# Edits to a nanobody modelled against ribosomal protein uL29

Target, bacterial large ribosomal subunit protein uL29: MAFTKKVKQVYQNMTIEELKKELDKLTKEYISMNIQKSVKAPDNPMKIRNTRRLIALIKTLIREKELGIRK

Starting nanobody: QVQLVQSGGGLVQAGGSLRLSCAASVRDSSILVMGWYRQAPGKQRELVADIFMSDYTRYADSGKGRFTISRDNAKNTVYLQMNRLKPEDTAVYYCHAISIVNPDEEAWGQGTQVTVSS

Structure prediction before any mutation:
């Protein structure tokens, strides 16, 4: 299941450096949510899943740009 | 569900300034991107500016150098400072946000009219 076209488009237009900053922020949020989950079942499990999916998308975009496949 | 409440806008003479505000109902890190679009009569809604979780910002060419987007995370509020306004900036301005909780459904504010008279 892909994210909306809008979400993908706005991340596609970032440089590698900008994408790495977003990735770092999202990764920290993901870790924080997993720590909270060990205390109590999450209020919104879709938030955790969607965060992981967005992390994966951004990693893919970075690799594609590094390989020259994506401008 | 994310609710966006806008304030600001109005009538201003060319060369003037306005500041738009948009407050989100959700707290903190649930919002991936927040910003503004505008729509003039008979035209399609177009991006003006947005800001991401990392504070990365984007601006449409039409307002670049004149418009500044900023965020107050404590208030879940973004601001659009519009300087050196021109009659062609006349439009309804809509706040926009995408939440990681429901990224398939974009959130929109109620819209605010900005009218720039020569």
């Amino acid at each position: 299941m892909a994210f909306t076209k809008k979400v993908k488009q706005v991340y596609q237009n970032m440089t590698i450096e900008e994408l790495k900053k977003e990735l770092d922020k999202l990764t920290k949020e993901y870790i924080s949510m997993n720590i909270q989950k060990s205390v109590k079942a999450p209020d919104n499990p879709m938030k955790i899943r969607n965060t992981r999916r967005l992390i994966a998308l951004i990693k893919t975009l970075i690799r594609e740009k590094e390989l020259g496949i994506r401008k | 569900q994310v609710q966006l409440v806008q304030s600001g806008g109005g009538l201003v003479q060319a060369g003037g300034s306005l500041r738009l505000s948009c407050a989100a109902s959700v707290r903190d890190s649930s919002i991936l991107v927040m910003g503004w679009y505008r729509q003039a009569p008979g035209k399609q809604r177009e991006l003006v500016a947005d800001i991401f979780m990392s504070d990365y910002t984007r601006y449409a060419d039409s307002g670049k150098g004149r418009f500044t987007i900023s965020r107050d995370n404590a208030k879940n509020t973004v601001y659009l400072q519009m300087n050196r306004l021109k009659p062609e900036d006349t439009a309804v301005y809509y706040c926009h946000a995408i939440s990681i909780v429901n990224p398939d459904e974009e959130a929109w504010g109620q819209g605010t009219q900005v009218t720039v008279s020569s």

The site was largely helical. The binder's CDR2 lay against target residues from Val10 to Leu26, while CDR1 and CDR3 met the surface around target Lys47, Asn50 and Leu54. CDR3 also reached the target's N-terminal helix. Numbering runs sequentially along each chain, without an antibody scheme.

All structures and outcomes here were computed, and none was tested experimentally. Each variant was compared with the template, the best design up to that point, beginning with the starting nanobody.

## Isoleucine 100 to histidine, aspartate 104 to leucine

In CDR3, Ile100 packed against target Lys47, Asn50, Thr51 and Leu54, and Asp104 against target Thr4. The modelled interface deteriorated. His100 hydrogen-bonded to Thr51 but no longer packed on Lys47, Leu104 found no steady partner, and binder Val101 lost its backbone hydrogen bond to Asn50. A polar ring may have suited position 100 less than an aliphatic chain, though either edit could have been responsible.

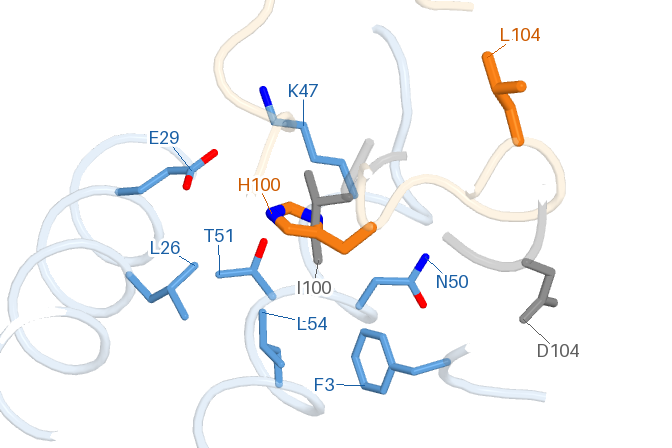
Isoleucine 100 to histidine and aspartate 104 to leucine, with old side chains gray, new ones orange and target residues, including Lys47, Asn50 and Thr51, blue. In every panel, a dashed line is a polar contact in that particular model; the text goes by what most predictions agree on, which may be fewer bonds.

## Arginine 58 to lysine, aspartate 104 to tyrosine

Arg58 in CDR2 grazed target Val10, and Asp104 rested on target Thr4. The modelled interface was essentially unchanged, so the template stayed. Lys58 brushed target Asn13 and Tyr104 packed on target Met1 and Ala2, apparently exchanging one set of peripheral contacts for another.

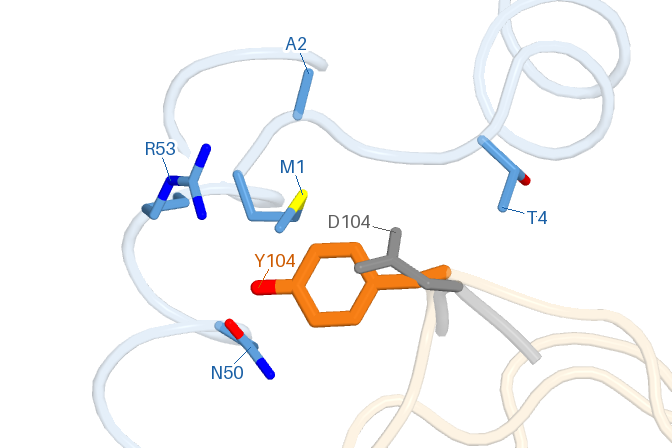
Aspartate 104 to tyrosine, beside target Met1, Ala2 and Thr4.

## Leucine 32 to phenylalanine, phenylalanine 52 to asparagine, histidine 96 to tryptophan

Leu32 in CDR1 touched target Leu54, Phe52 in CDR2 covered target Val10, Met14 and Glu22, and His96 in CDR3 skimmed target Lys6. Together the edits made the modelled interface deteriorate. Phe32 added target Val7 and Tyr11, and Trp96 packed on Lys6, but Asn52 made only glancing contact and binder Ser54 lost its backbone bond to Glu22. Removing an aromatic ring from a hydrophobic patch plausibly outweighed the gains.

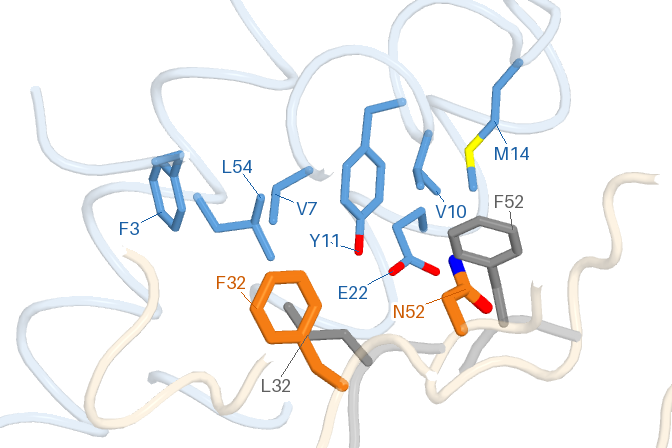
Phenylalanine 52 to asparagine and leucine 32 to phenylalanine, near target Val7, Val10, Tyr11 and Met14.

## Serine 54 to tyrosine, histidine 96 to tryptophan, glutamate 106 to tryptophan

Ser54 in CDR2 packed on target Lys21 and Glu22, bonding to Glu22 through backbone and side chain. His96 and Glu106 in CDR3 lightly touched target Lys6. The modelled interface deteriorated. Trp106 packed on Lys6 and Trp96 grazed target Val10, while Tyr54 lay on Glu22 and target Lys25 without serine's hydrogen bonds. Their loss was a likely cost, though it was not isolated.

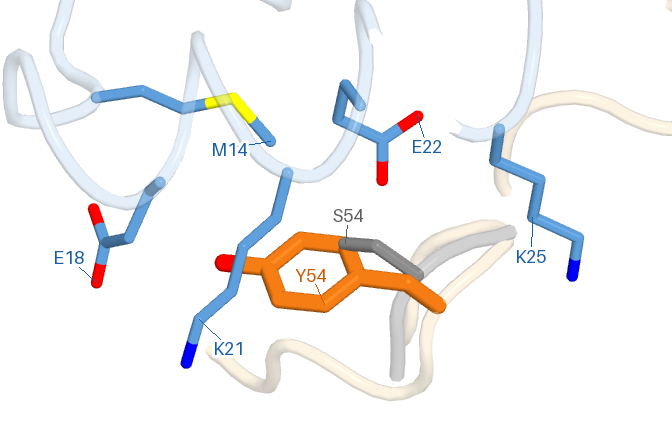
Serine 54 to tyrosine, with target Lys21, Glu22 and Lys25.

## Valine 101 to arginine

Val101 in CDR3 packed on target Asn44 and Lys47 and made a backbone hydrogen bond to target Asn50. This edit left the modelled interface about level and was not retained. Arg101 gave up Lys47 but kept the other interactions, suggesting that side-chain identity mattered little here.

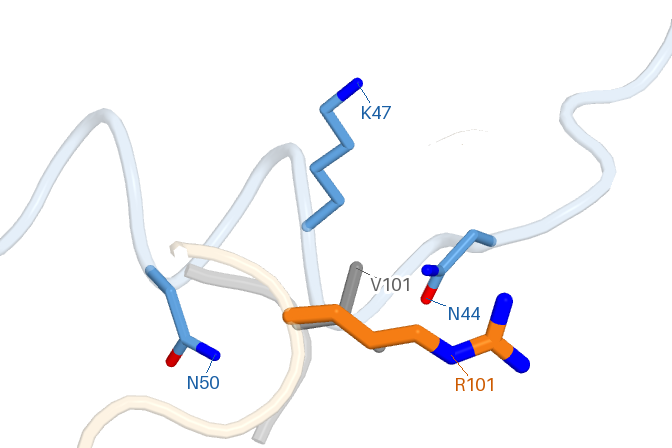
Valine 101 to arginine, with target Asn44, Lys47 and Asn50.

## Serine 30 to tyrosine, tyrosine 56 to tryptophan, proline 103 to arginine

Ser30 in CDR1 hydrogen-bonded to target Lys47, Tyr56 in CDR2 covered target Met14 and Glu18, and Pro103 in CDR3 met target Phe3 and Asn50. No clear change in the modelled interface followed, and the template stood. Tyr30 packed on target Leu26, Lys47 and Thr51, and Trp56 kept tyrosine's partners. Arg103 had no steady contact, however, and binder Ile100 lost its bond to Asn50, so gains and losses may have cancelled.

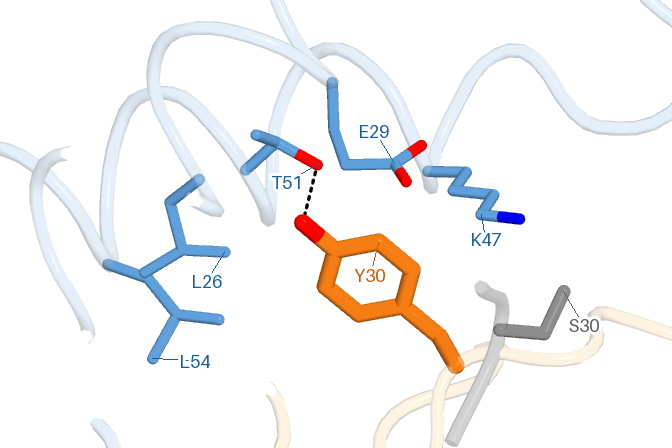
Serine 30 to tyrosine, near target Leu26, Lys47 and Thr51.

## Methionine 53 to isoleucine, proline 103 to leucine

Met53 in CDR2 lay on target Lys25 and Leu26, and Pro103 on target Phe3 and Asn50. The modelled interface improved, and this variant became the template. Both new residues kept those partners, while Leu103 also reached target Leu54 and formed a backbone-to-backbone hydrogen bond with target Thr4. Leucine offers a longer hydrophobic chain and the amide hydrogen that proline lacks, which may explain the gain, although Ile53 could have contributed.

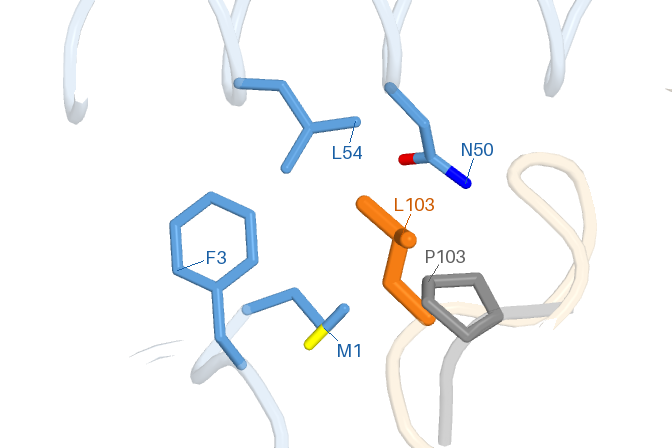
Proline 103 to leucine, with target Phe3, Asn50 and Leu54.

## Valine 101 to tyrosine

Val101 still touched target Asn44, Lys47 and Asn50. With tyrosine, the modelled interface held steady, and the template was kept. Tyr101 reproduced valine's contacts, again suggesting a tolerant position. Target Lys47 traded its hydrogen bond with binder Ser30 for a salt bridge with binder Asp28.

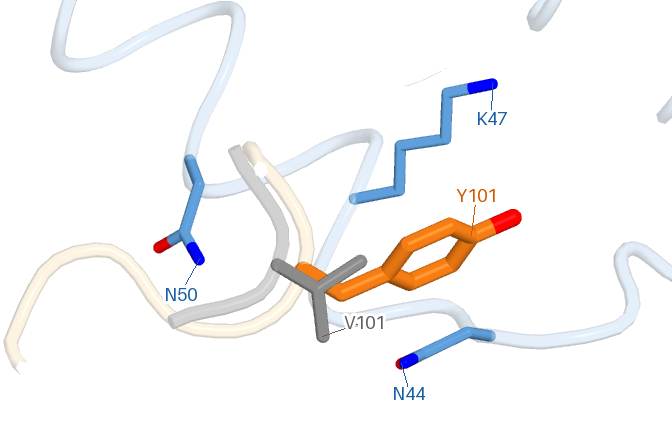
Valine 101 to tyrosine, with target Asn44, Lys47 and Asn50.

## Serine 29 to methionine, leucine 32 to tryptophan, tyrosine 56 to aspartate

Ser29 in CDR1 grazed target Lys47, Leu32 now packed on target Val7, Tyr11 and Leu54, and Tyr56 covered target Met14 and Glu18. The modelled interface deteriorated sharply, and the binder could not be placed reliably. Tryptophan may have crowded position 32, or Asp56 may have been repelled by Glu18, but no contacts were available to decide.

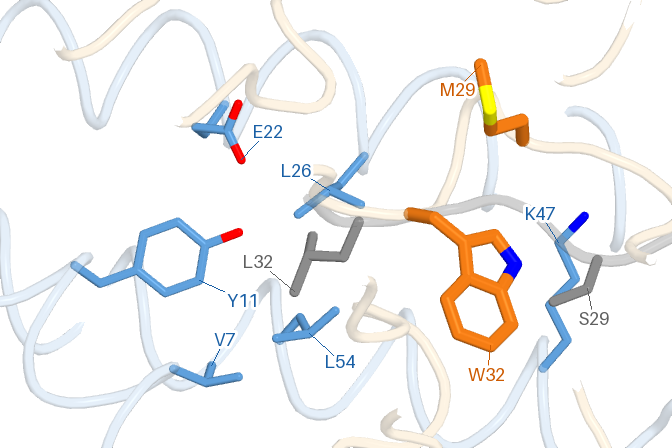
Leucine 32 to tryptophan and serine 29 to methionine, overlaid on the template's pose near target Val7, Tyr11, Lys47 and Leu54.

## Arginine 58 to phenylalanine, asparagine 102 to aspartate, leucine 103 to serine

Arg58 packed on target Val10, Asn102 in CDR3 brushed target Asn50, and Leu103 sat against target Phe3, Asn50 and Leu54. A large deterioration of the modelled interface followed, leaving the pose uncertain. Serine could hardly replace leucine's hydrophobic packing, but an earlier variant had tolerated losing contact at 103, so the other edits may also have mattered.

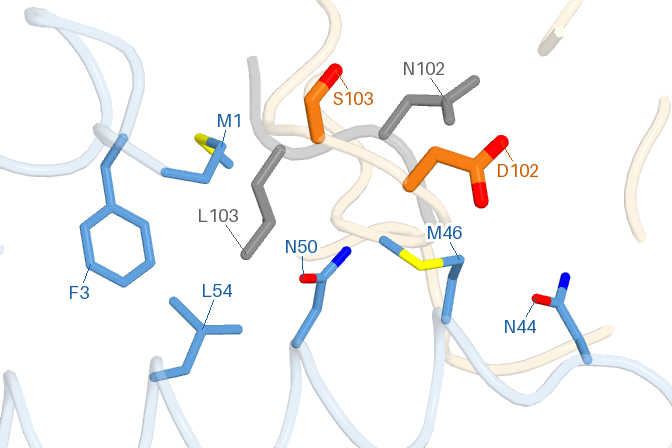
Leucine 103 to serine and asparagine 102 to aspartate, overlaid on the template's pose near target Phe3, Asn50 and Leu54.

## Serine 54 to tryptophan, histidine 96 to phenylalanine, leucine 103 to glutamate

Ser54 bonded to target Glu22, His96 skimmed target Lys6, and Leu103 lay between target Phe3 and Leu54. The modelled interface deteriorated severely, with no dependable arrangement of the chains. Possible causes included losing serine's hydroxyl and placing a charge beside hydrophobic residues.

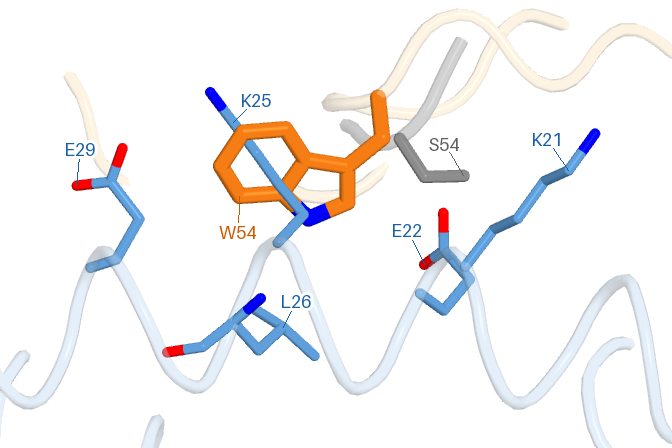
Serine 54 to tryptophan, overlaid on the template's pose near target Lys21, Glu22 and Lys25.

## Leucine 103 to phenylalanine

Leu103 packed on target Phe3, Asn50 and Leu54 and bonded to the backbone of target Thr4. On its own, this edit made the modelled interface deteriorate. Phe103 added target Val7 but lost the Thr4 bond, and binder Ile100 came off Leu54. The larger ring probably shifted the loop.

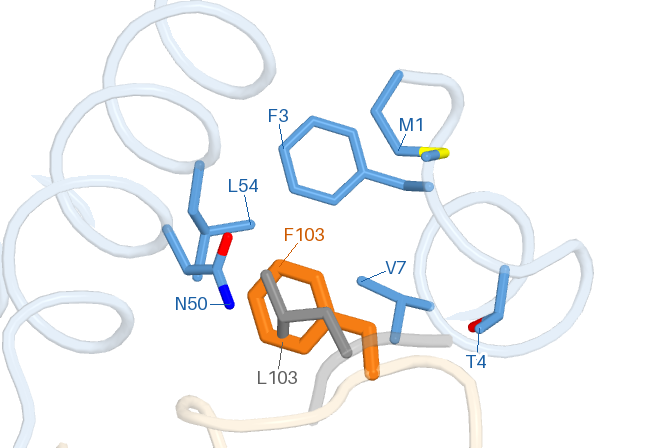
Leucine 103 to phenylalanine, with target Phe3, Thr4, Val7 and Leu54.

## Serine 30 to aspartate, isoleucine 100 to leucine, valine 101 to serine

Ser30 hydrogen-bonded to target Lys47, Ile100 packed on target Lys47, Asn50 and Leu54, and Val101 on target Asn44 and Lys47. The modelled interface improved, and all three edits entered the template. Asp30 formed a salt bridge with Lys47, Leu100 packed on Lys47 and target Leu26, and Ser101 hydrogen-bonded to Asn44. Both backbone bonds to Asn50 survived. Better charge pairing and fit were plausible reasons, but no single edit could be credited.

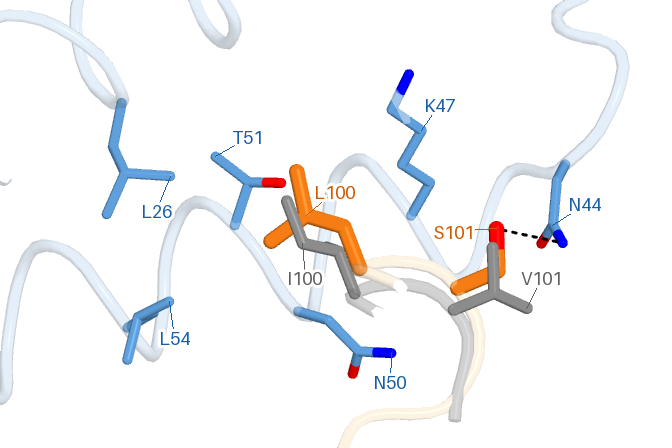
Isoleucine 100 to leucine and valine 101 to serine, with target Leu26, Asn44, Lys47 and Asn50.

## Leucine 100 to arginine

Leu100 lay against target Leu26 and Lys47, with a backbone bond to target Asn50. The modelled interface deteriorated markedly. Arg100 gained a salt bridge with target Glu29 and a hydrogen bond to target Thr51, but brought positive charge close to Lys47. Binder Ser101 lost its backbone bond to Asn50, and binder Glu106 its salt bridge with target Lys6. Repulsion and burial of a charge probably cost more than the new bonds returned.

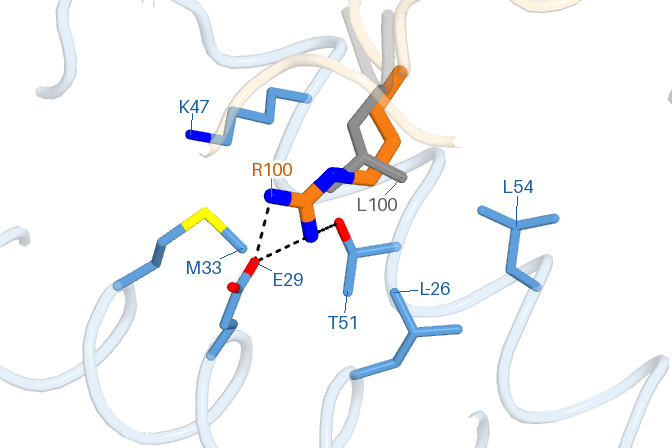
Leucine 100 to arginine, with target Leu26, Glu29, Lys47 and Thr51.

## Phenylalanine 52 to tryptophan

Phe52 covered target Val10, Met14 and Glu22. Tryptophan improved the modelled interface and was carried into the template. Trp52 packed on target Val7, Val10 and Tyr11, while binder Leu32 left Tyr11, binder Ile98 left Val7, and binder Ser101 lost its backbone bond to target Asn50. The broader ring seemed to cover this hydrophobic helix face well enough to offset those losses.

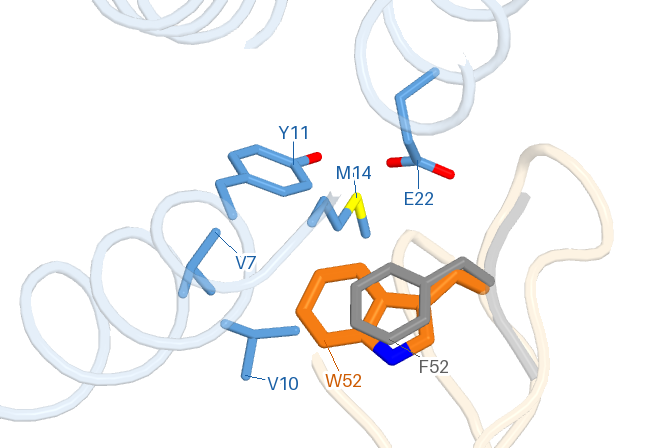
Phenylalanine 52 to tryptophan, with target Val7, Val10, Tyr11 and Met14.

## Leucine 100 to phenylalanine

Leu100 still packed on target Leu26 and Lys47 and bonded to target Asn50. The modelled interface deteriorated. Phe100 kept these interactions and added target Leu54, so the contacts did not explain the result. A rigid ring may simply have fitted less well.

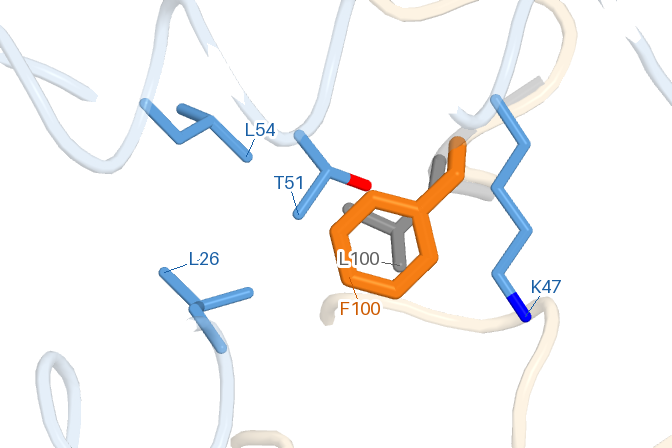
Leucine 100 to phenylalanine, with target Leu26, Lys47 and Leu54.

## Serine 29 to arginine, serine 54 to asparagine, leucine 100 to aspartate

Ser29 grazed target Glu29 and Lys47, Ser54 bonded to target Glu22, and Leu100 packed on target Leu26 and Lys47. The modelled interface deteriorated greatly, and no credible pose emerged. A carboxylate beside Leu26 would fit the poor showing of charge at position 100, though Arg29 near Lys47 and the replacement of Ser54 were also suspects.

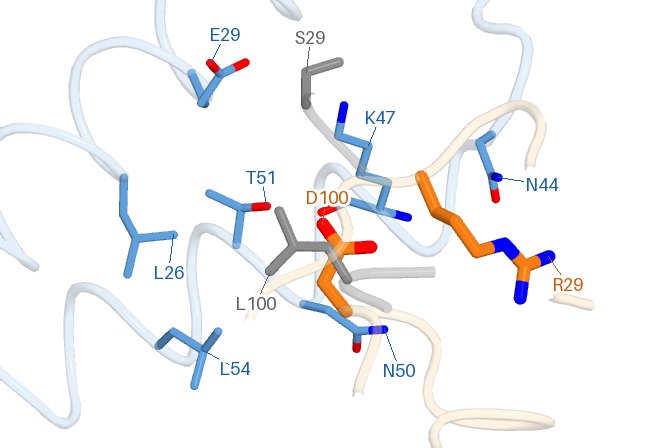
Leucine 100 to aspartate and serine 29 to arginine, overlaid on the template's pose near target Leu26, Glu29 and Lys47.

## The resulting design and what the target favors

The best design overall carried Asp30, Trp52, Ile53, Leu100, Ser101 and Leu103. Its modelled interface was confidently predicted and much improved over the start.

Final nanobody: QVQLVQSGGGLVQAGGSLRLSCAASVRDSDILVMGWYRQAPGKQRELVADIWISDYTRYADSGKGRFTISRDNAKNTVYLQMNRLKPEDTAVYYCHAISLSNLDEEAWGQGTQVTVSS

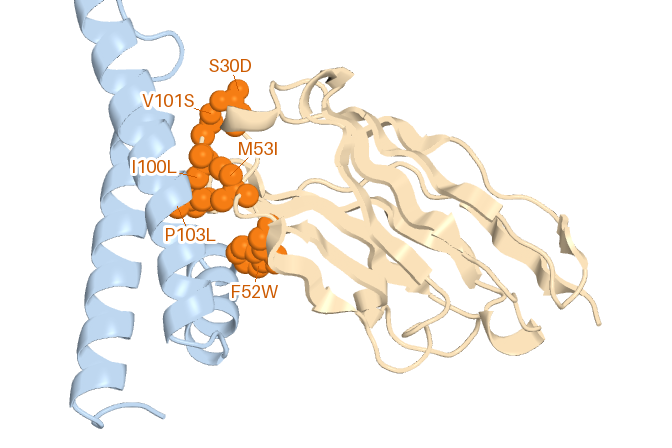
The final complex, with the target pale blue, the binder pale orange and side chains that differ from the start as orange spheres.

The predictions favored a large aromatic at binder position 52, against target Val7, Val10 and Tyr11, and leucine at both 100 and 103, against target Leu26 and Leu54 respectively. These preferences were each tested by single edits. Aliphatic residues at 32 and 53 and an aromatic at 56, over target Met14, completed the packing. With less direct evidence, the predictions favored serine at 54 for bonding to target Glu22 and aspartate at 30 opposite target Lys47. Binder Tyr37 and Glu106 held target Lys6, and position 101 accepted varied side chains.

The predictions disfavored arginine at 100 and phenylalanine at 100 or 103, even where these added contacts. Variants that replaced Ser54 or His96, or put a polar residue at 52, also fared worse, though always with other edits present.